# Nanobody designs against an Ovalentaria saposin B-type domain

Target, a saposin B-type domain-containing protein from Ovalentaria (possibly a single domain of it): FNPVCTLCMLFIKKLEALLPQNMTEDTIIKVMDEVCHLLPKSYKDQCDDFVEKYGAQIVEFLMSSAAPYTICSLLHLCLFEEKPAEGWSHVSYKQIWSFV

Starting nanobody (VHH): DVQLVESGGGLVQAGGSLRLSCAASGFSFAISNMYWGRQAPGKGREWVSGIKVFRRKKAYASSVKGRFTISRDNAKNTLYLQMNNLKPEDTALYYCVKDKEPGGGFGFGNEDDYYWGQGTQVTVSS

Computed backbone of the complex, before any changes:
């Protein structure tokens, strides 16, 4: 994984764990404000820049009912291919999501 | 279409206060960074203040810091600028400003990267 993809997946996994059942733009924004504080300190500056650059798009995707595990691919930050055929050793996006 | 309509300007004596409002429509206000700019007579446009979507981070030009307060009400799609202890040098046309793409910095580097309202006049008499 590249560094931006890894940060996105960490961010979205923490965000998903904190999201309320009744999502609005404001509630998503409030939760996103907390996520960078929950990441390791080494990510703090990168996380702030990430939220500034991609945060609005993440809110738009969530308000459009995009599944959280797809968001980093939708942002073009994680380039994965779904397993198209049987018998391949190719790692699916969901499998990579579970590693982070 | 992006629409930014400023109001609340007027004539005020030095030391006085005004509150500017900007009614926004045609875009998702809650996820947009918003700014105030101004243009004094015979001068270029100047960045005054900004408010970010996340953490409600606020920034101010040094000339207004401590006197002006930017705020937003996402439920009303409205941006505000509370101006206290006004000085004659604050006299300007004040603009509500929105970036076209997220991720702008301080200042208005290229003005074409922003949507600007028509402005509201603030005149501070001595």
């Amino acid at each position: 994984f590249n560094p931006v993809c890894t940060l996105c997946m960490l961010f979205i996994k923490k965000l998903e764990a904190l999201l309320p059942q009744n999502m609005t733009e404001d509630t998503i924004i409030k939760v996103m404000d907390e996520v960078c504080h929950l990441l390791p300190k080494s990510y703090k500056d990168q996380c702030d820049d990430f939220v500034e650059k991609y945060g609005a798009q993440i809110v738009e995707f969530l308000m459009s009912s995009a599944a959280p595990y797809t968001i980093c691919s939708l942002l073009h930050l994680c380039l994965f291919e779904e397993k198209p055929a049987e018998g391949w050793s190719h790692v699916s996006y969901k499998q990579i999501w579970s590693f982070v | 279409d992006v629409q930014l309509v400023e109001s609340g300007g007027g004539l005020v004596q030095a030391g006085g206060s005004l509150r500017l409002s900007c009614a926004a429509s045609g875009f998702s206000f809650a996820i947009s960074n918003m700014y105030w700019g101004r243009q004094a007579p015979g001068k270029g446009r100047e960045w005054v203040s900004g408010i970010k979507v996340f953490r409600r981070k606020k920034a101010y030009a040094s000339s207004v810091k401590g006197r002006f307060t930017i705020s937003r009400d996402n439920a009303k799609n409205t941006l505000y600028l509370q101006m206290n202890n006004l000085k004659p040098e604050d006299t300007a046309l004040y603009y509500c400003v929105k970036d076209k793409e997220p991720g702008g910095g301080f200042g208005f580097g290229n003005e074409d990267d922003y949507y600007w309202g028509q402005g509201t006049q603030v005149t501070v008499s001595s």

The site lay on the target's helices, where the hydrophobic Ile29, Met32, Val51, Ala56 and Val59 sat among the acidic Glu25, Asp33, Asp48, Glu52 and Glu60. Numbering runs sequentially along each chain and follows no antibody scheme. Every effect was judged from a predicted complex, so structures and outcomes alike were computed rather than measured.

A script chose the changes, all in the binder. Each design was built on and compared with the working design, the best up to that point.

## p.Ser28Arg + p.Val53Ala + p.Pro102Gly

Ser28 in CDR1 hydrogen-bonded to target Glu25, Val53 in CDR2 rested against target Ile29, and Pro102 in CDR3 grazed target Glu52 and Ala56. In a word, the prediction was worse. No reliable placement emerged, leaving no new contacts to read. Arginine might have suited the nearby acids, but any benefit could have been outweighed by a looser CDR3.

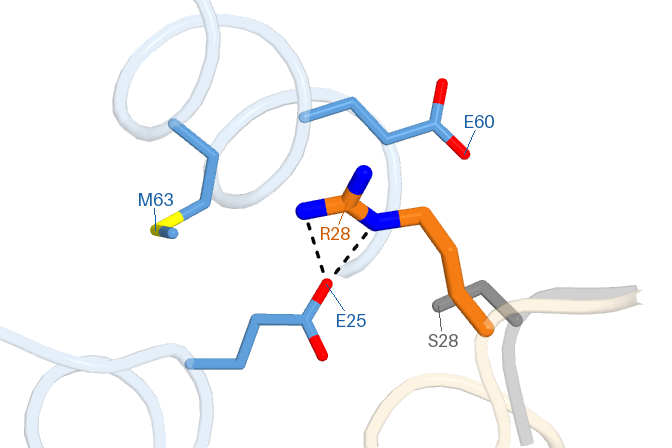
p.Ser28Arg with target Glu25, Glu60 and Met63; close-ups show the old side chain gray, the new one orange and target residues blue. Throughout, dashed lines are the polar contacts of just the one model drawn; the text goes by what most predictions agree on, which may be fewer bonds.

## p.Phe54Leu + p.Arg55Gly + p.Pro102Gly

In CDR2, Phe54 lay against target Ile29, Met32, Val51 and Gly55, while Arg55 packed and hydrogen-bonded with target Asp33 and formed a salt bridge with target Asp48. Pro102 was peripheral. The computed ranking placed this combination below the working design, and its position on the target was uncertain. Shrinking two adjacent contact residues probably removed too much binding surface.

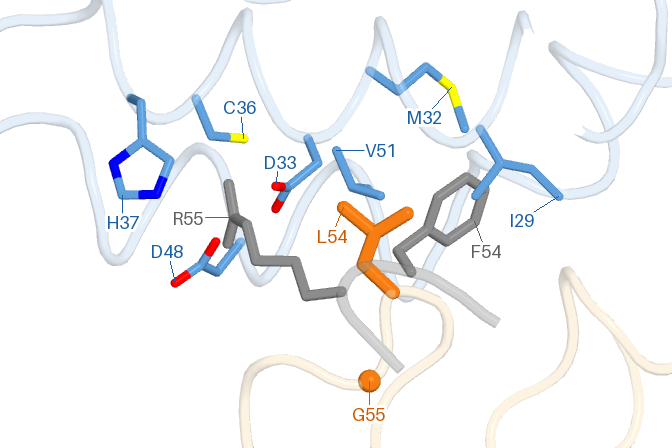
p.Phe54Leu and p.Arg55Gly with target Ile29, Met32, Asp33, Asp48 and Val51.

## p.Ala30Pro + p.Ile31Val + p.Pro102Glu + p.Gly103Lys

In CDR1, Ala30 touched target Glu25, and Ile31 covered target Ala56, Val59 and Glu60. Pro102 and Gly103 skimmed target Glu52. With these changes, the complex was predicted to form less readily, and no dependable arrangement was found. Proline may have strained CDR1, or the new glutamate may have been repelled by the acidic surface.

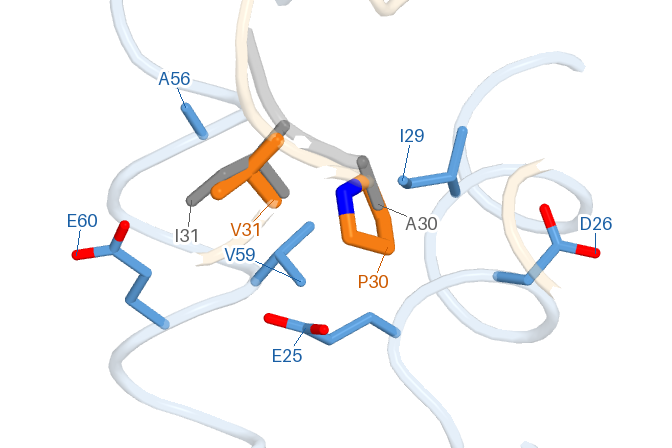
p.Ile31Val and p.Ala30Pro with target Glu25, Ala56, Val59 and Glu60.

## p.Lys52Arg + p.Phe54Val + p.Gly103Ser

Lys52 in CDR2 formed a salt bridge with target Glu52, which Gly103 only brushed, and Phe54 occupied the hydrophobic patch. The predicted effect, put briefly, was unfavorable. The binder could not be placed with confidence. Arginine kept the charge, so the loss of the phenyl ring seemed the likelier cause, though it was not isolated.

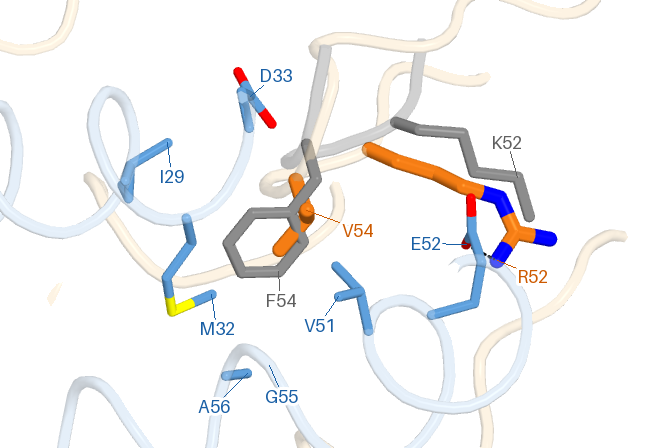
p.Phe54Val and p.Lys52Arg with target Ile29, Met32, Val51 and Glu52.

## p.Val53Ala

Val53 leaned on target Ile29. The prediction ranked this change about level with the working design, and it was not kept. Ala53 scarcely reached target Ile29, but Phe54 gained contact with target Ala56, perhaps compensating. This change alone therefore seemed unlikely to explain the first design's decline.

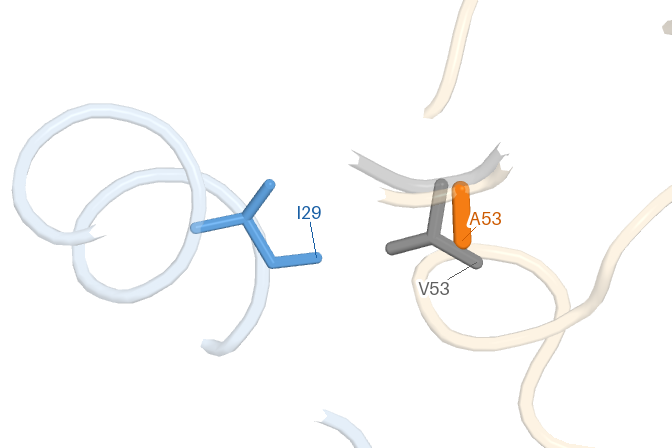
p.Val53Ala beside target Ile29.

## p.Ala30Tyr

The methyl group of Ala30 contacted only target Glu25. With tyrosine there, the complex was predicted to form more readily, and this became the working design.

Tyr30 kept the contact with target Glu25 and extended to target Ile29 and Val59. Phe54 also gained target Ala56, while Ser28 lost its hydrogen bond to target Glu25. The ring probably helped by covering hydrophobic surface beyond alanine's reach, with a hydroxyl compatible with the polar rim.

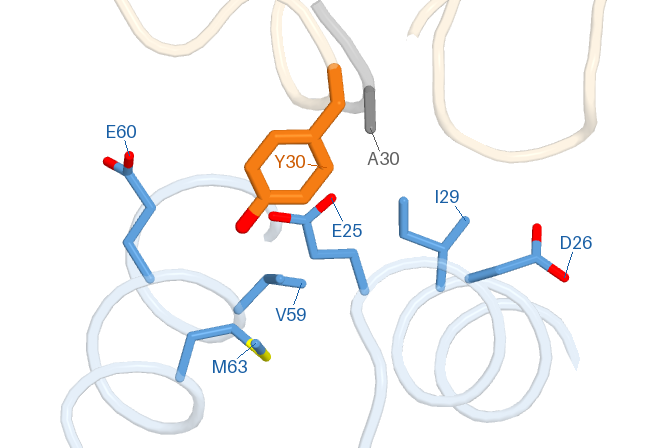
p.Ala30Tyr with target Glu25, Ile29 and Val59.

## p.Lys52Arg + p.Phe54Leu + p.Pro102Gly + p.Gly103Ser

Lys52 packed and paired with target Glu52, and Gly103 now shared a backbone-to-backbone hydrogen bond with that residue. Phe54 spanned the patch, and Pro102 grazed target Glu52 and Lys53. Summed up, the prediction was far worse, with no trustworthy binding geometry. Leucine is hydrophobic but may not have replaced a flat ring, and the CDR3 changes may have displaced the backbone bond.

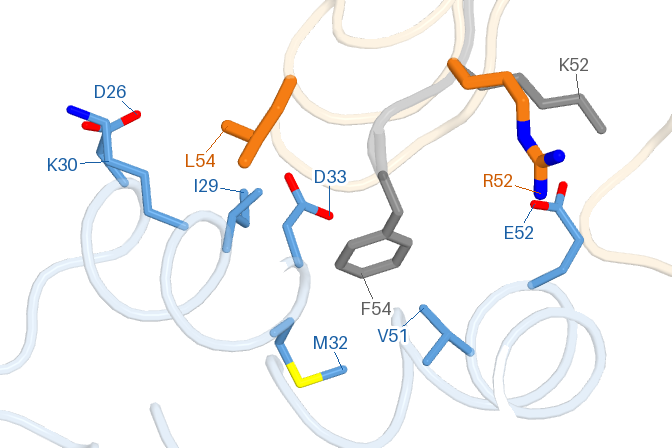
p.Phe54Leu and p.Lys52Arg, laid onto the earlier design's pose, with target Ile29, Met32, Val51 and Glu52.

## p.Tyr30Arg + p.Arg55His + p.Gly103Pro + p.Gly104Arg

Tyr30 covered target Glu25, Ile29 and Val59, and Arg55 linked target Asp33 and Asp48. Gly103 bonded to the backbone of target Glu52, which Gly104 lightly touched. The computed ranking put this design far below the working design, and its placement was unresolved. Arg30 put charge where a ring had met hydrophobic residues, and proline's lack of an amide hydrogen could have disrupted backbone bonding at 103.

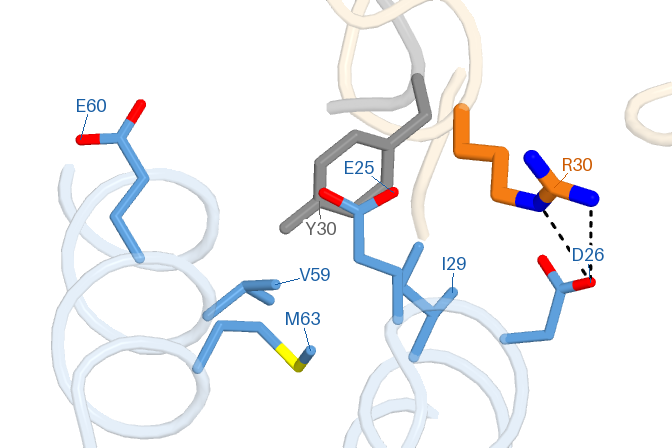
p.Tyr30Arg with target Glu25, Ile29 and Val59.

## p.Lys52Phe + p.Phe54Trp + p.Pro102Trp

Lys52 supplied a salt bridge to target Glu52, Phe54 filled the patch, and Pro102 sat at the margin. With three new aromatics, the complex was expected to form much less readily. No convincing arrangement appeared. Phenylalanine could not retain the charge pair, and tryptophan may have been too large beside target Gly55.

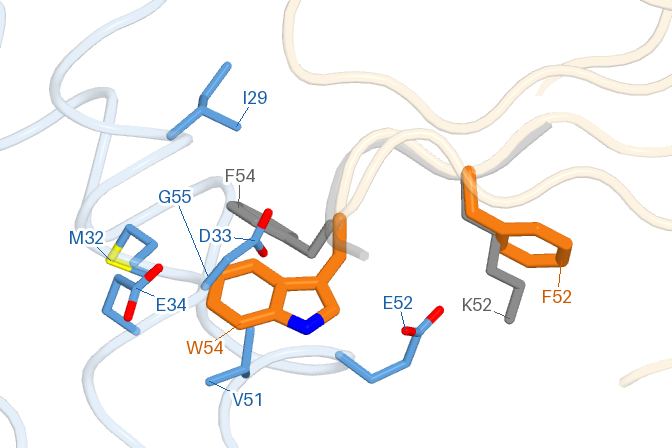
p.Phe54Trp and p.Lys52Phe, laid onto the earlier design's pose, with target Met32, Val51, Glu52 and Gly55.

## p.Ile31Thr + p.Phe54Leu + p.Pro102Ile + p.Gly103Tyr

Ile31 and Phe54 shared target Ile29, Ala56 and Val59, while Pro102 and Gly103 lay by target Glu52. The short verdict on predicted binding was much worse, and the binder found no clear position. A smaller, polar residue at 31 and the loss of the ring at 54 plausibly thinned the same hydrophobic cluster from both sides.

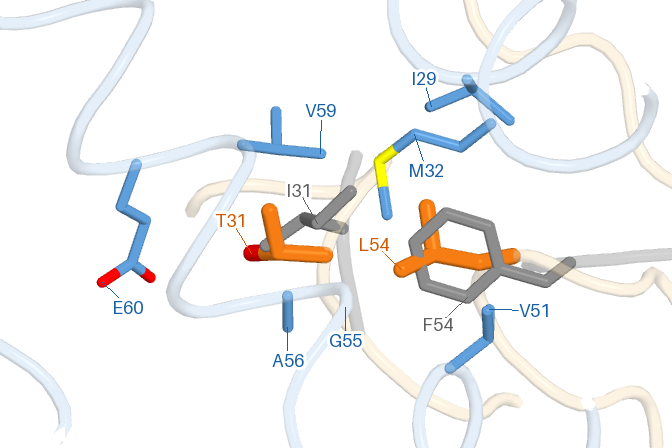
p.Phe54Leu and p.Ile31Thr with target Ile29, Met32, Ala56 and Val59.

## p.Ser28Gly + p.Phe54Gln + p.Arg55Ser + p.Gly103Ala

Ser28 by now hydrogen-bonded to target Glu60. Phe54 held the patch, Arg55 engaged target Asp33 and Asp48, and Gly103 met the target's backbone. The prediction placed this set well below the working design, without a credible complex. Glutamine was probably too polar for the patch, and serine too short to reach target Asp48.

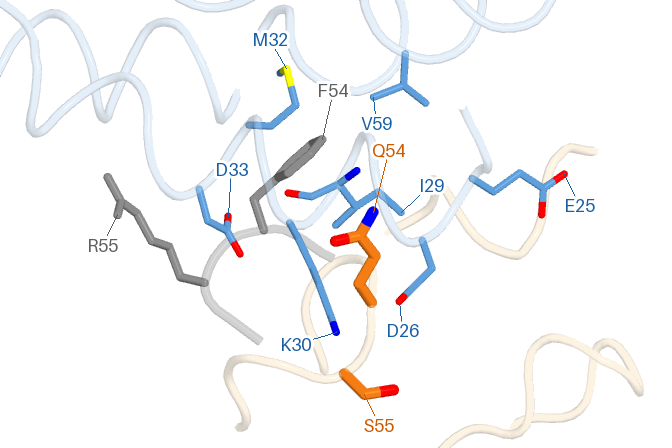
p.Phe54Gln and p.Arg55Ser, laid onto the earlier design's pose, with target Ile29, Met32, Asp33 and Val59.

## p.Ser28Leu + p.Arg55Trp + p.Gly109Pro

Ser28 bonded to target Glu60, Arg55 bonded to target Asp33 and paired with target Asp48, and Gly109 in CDR3 had no lasting target contact. With these changes, the complex was predicted to form more readily, and all three entered the working design.

Leu28 packed against target Glu60, while Pro109 made no stable contact. Trp55 gave up the salt bridge but kept the hydrogen bonds involving its own backbone and that of target Asp33, and it lay across target Asp33, Asp48, Val51 and Glu52. Ile31 stopped packing on target Glu60, as did Lys52 on target Glu52.

Acidic side chains also have nonpolar carbons, and covering these may have been worth more than an exposed charge pair. No single change could be credited.

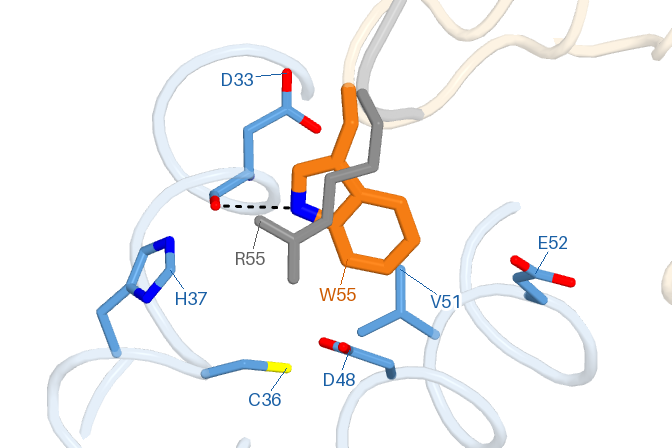
p.Arg55Trp with target Asp33, Asp48, Val51 and Glu52.

## p.Tyr30Arg + p.Ile31Leu + p.Phe54Tyr

Tyr30, Ile31 and Phe54 all touched target Ile29 and Val59. In brief, the prediction was far poorer, and no placement could be trusted. Introducing a charge at 30 and a hydroxyl at 54 may have made this shared surface costly to bury. The part played by Leu31 could not be separated.

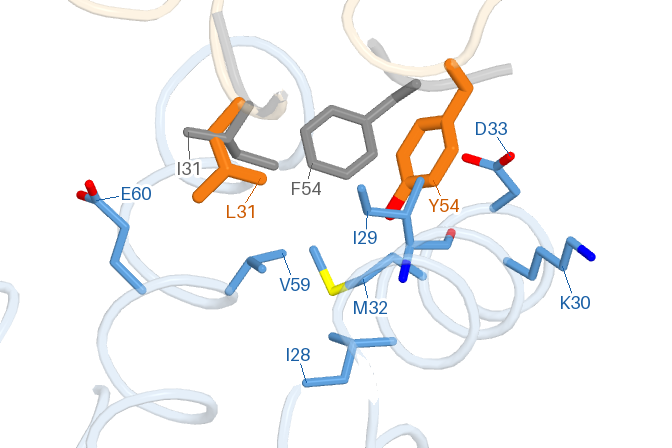
p.Phe54Tyr and p.Ile31Leu, laid onto the earlier design's pose, with target Ile29, Met32 and Val59.

## p.Ile31His + p.Lys57Asn + p.Pro102Tyr

Ile31 rested on target Ile29, Ala56 and Val59, Lys57 in CDR2 formed a salt bridge with target Glu52, and Pro102 made only glancing contact. The computed ranking fell far below the working design, with the binder's position in doubt. Although Phe54 was intact, a polar ring at 31 and a lost charge pair could each have weakened the interface.

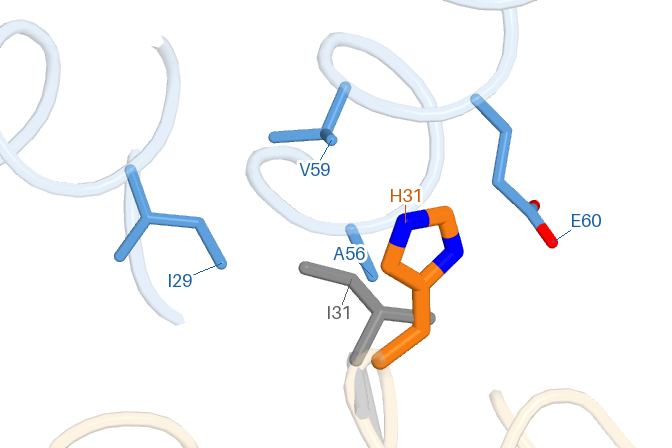
p.Ile31His, laid onto the earlier design's pose, with target Ile29, Ala56, Val59 and Glu60.

## p.Glu101Val

Glu101 in CDR3 had no persistent contact with the target. With valine there, the complex was expected to form about as readily, and the working design stayed as it was. Val101 made no consistent contact either, so removing this negative charge apparently mattered little despite the acidic site.

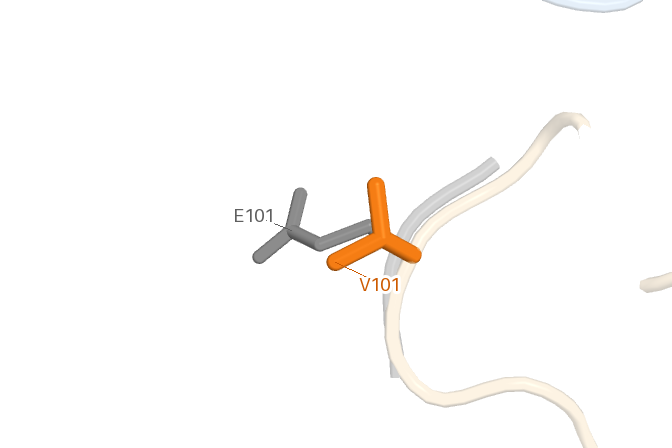
p.Glu101Val, with no target residue close enough to be drawn.

## p.Ile31Leu + p.Lys58Ile + p.Glu101Val + p.Phe106Trp

Ile31 contacted target Ile29, Ala56 and Val59. Lys58 in CDR2, and Glu101 and Phe106 in CDR3, had no regular target partners. In one word, the prediction was better, and all four changes were carried forward.

Leu31 kept target Ala56 and Val59 and exchanged target Ile29 for Glu60, while the other three still made no lasting contact. Leucine's different branching may have fitted this helix, or the other changes may have shaped the loops. The contacts did not clearly explain the gain, and Val101 alone had been neutral.

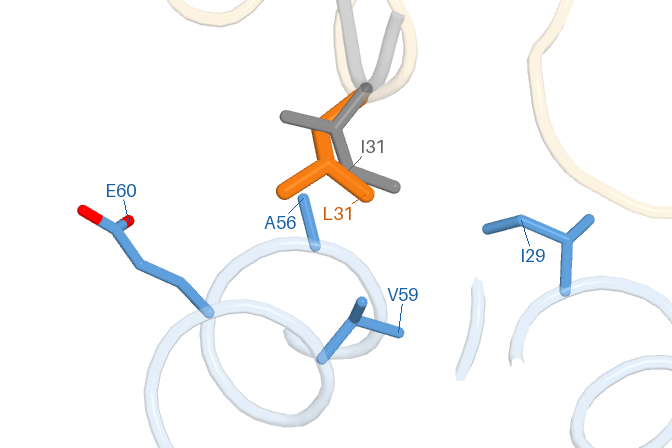
p.Ile31Leu with target Ile29, Ala56, Val59 and Glu60.

## p.Tyr30Gly + p.Leu31Val + p.Phe54Ser + p.Pro102Trp

Tyr30 now touched target Glu25 and Val59, Leu31 covered target Ala56, Val59 and Glu60, Phe54 spanned the patch, and Pro102 remained peripheral. The prediction ranked this combination far beneath the working design and yielded no settled complex. Three packing side chains shrank at once, a loss that tryptophan at the margin was unlikely to offset.

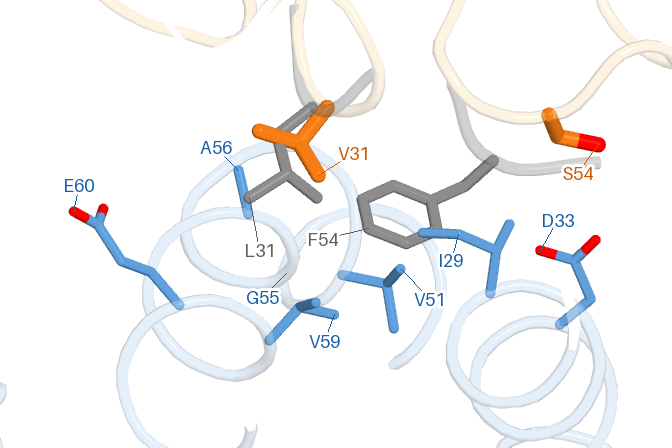
p.Phe54Ser and p.Leu31Val, laid onto the earlier design's pose, with target Ile29, Val51, Ala56 and Val59.

## p.Leu28Ala + p.Tyr30Asn + p.Phe54Tyr + p.Pro102Gln

Leu28 lay against target Glu60, Tyr30 against target Glu25 and Val59, and Phe54 in the patch, while Pro102 skimmed target Glu52 and Lys53. After these changes, the complex was predicted to form far less readily, with no reliable geometry. CDR1 probably lost coverage, and the hydroxyl of Tyr54 may have lacked room or a partner.

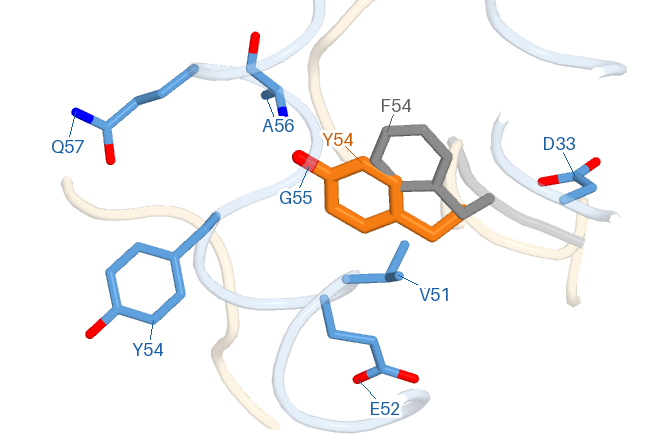
p.Phe54Tyr, laid onto the earlier design's pose, with target Val51, Gly55 and Ala56.

## The final design and the target's preferences

The best design overall carried p.Ser28Leu + p.Ala30Tyr + p.Ile31Leu + p.Arg55Trp + p.Lys58Ile + p.Glu101Val + p.Phe106Trp + p.Gly109Pro. It was predicted to bind far better than the start, with a confidently modelled interface.

Final nanobody: DVQLVESGGGLVQAGGSLRLSCAASGFLFYLSNMYWGRQAPGKGREWVSGIKVFWRKIAYASSVKGRFTISRDNAKNTLYLQMNNLKPEDTALYYCVKDKVPGGGWGFPNEDDYYWGQGTQVTVSS

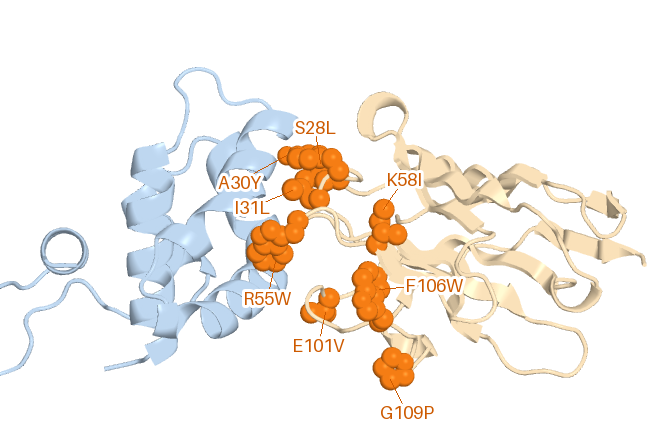
The whole final complex, with the target pale blue, the binder pale orange and side chains that differ from the start as orange spheres.

The predictions favored a broad hydrophobic contact built from CDR1 and CDR2. At its center, Phe54 covered target Ile29, Met32, Val51, Gly55, Ala56 and Val59. Every design that replaced it fared worse, although it was never changed alone. Around it, the predictions favored tyrosine at 30, the only gain traced to a single change, and an aliphatic residue at 31. Leucine at 28 and tryptophan at 55 succeeded as part of one combination, packing against acidic side chains, while position 53 tolerated valine or alanine.

The favored polar contacts were salt bridges from Lys52 and Lys57 to target Glu52, the Gly103 backbone bond to that same residue, and the hydrogen bonds between Trp55 and target Asp33.

The predictions argued against small or polar replacements at 30, 31 and 54, and against adding arginine simply because the site is acidic. Every design that altered Pro102 or Gly103 also ranked lower, so both seemed best retained. These cautions all came from combined changes, and none of the designs was tested for binding experimentally.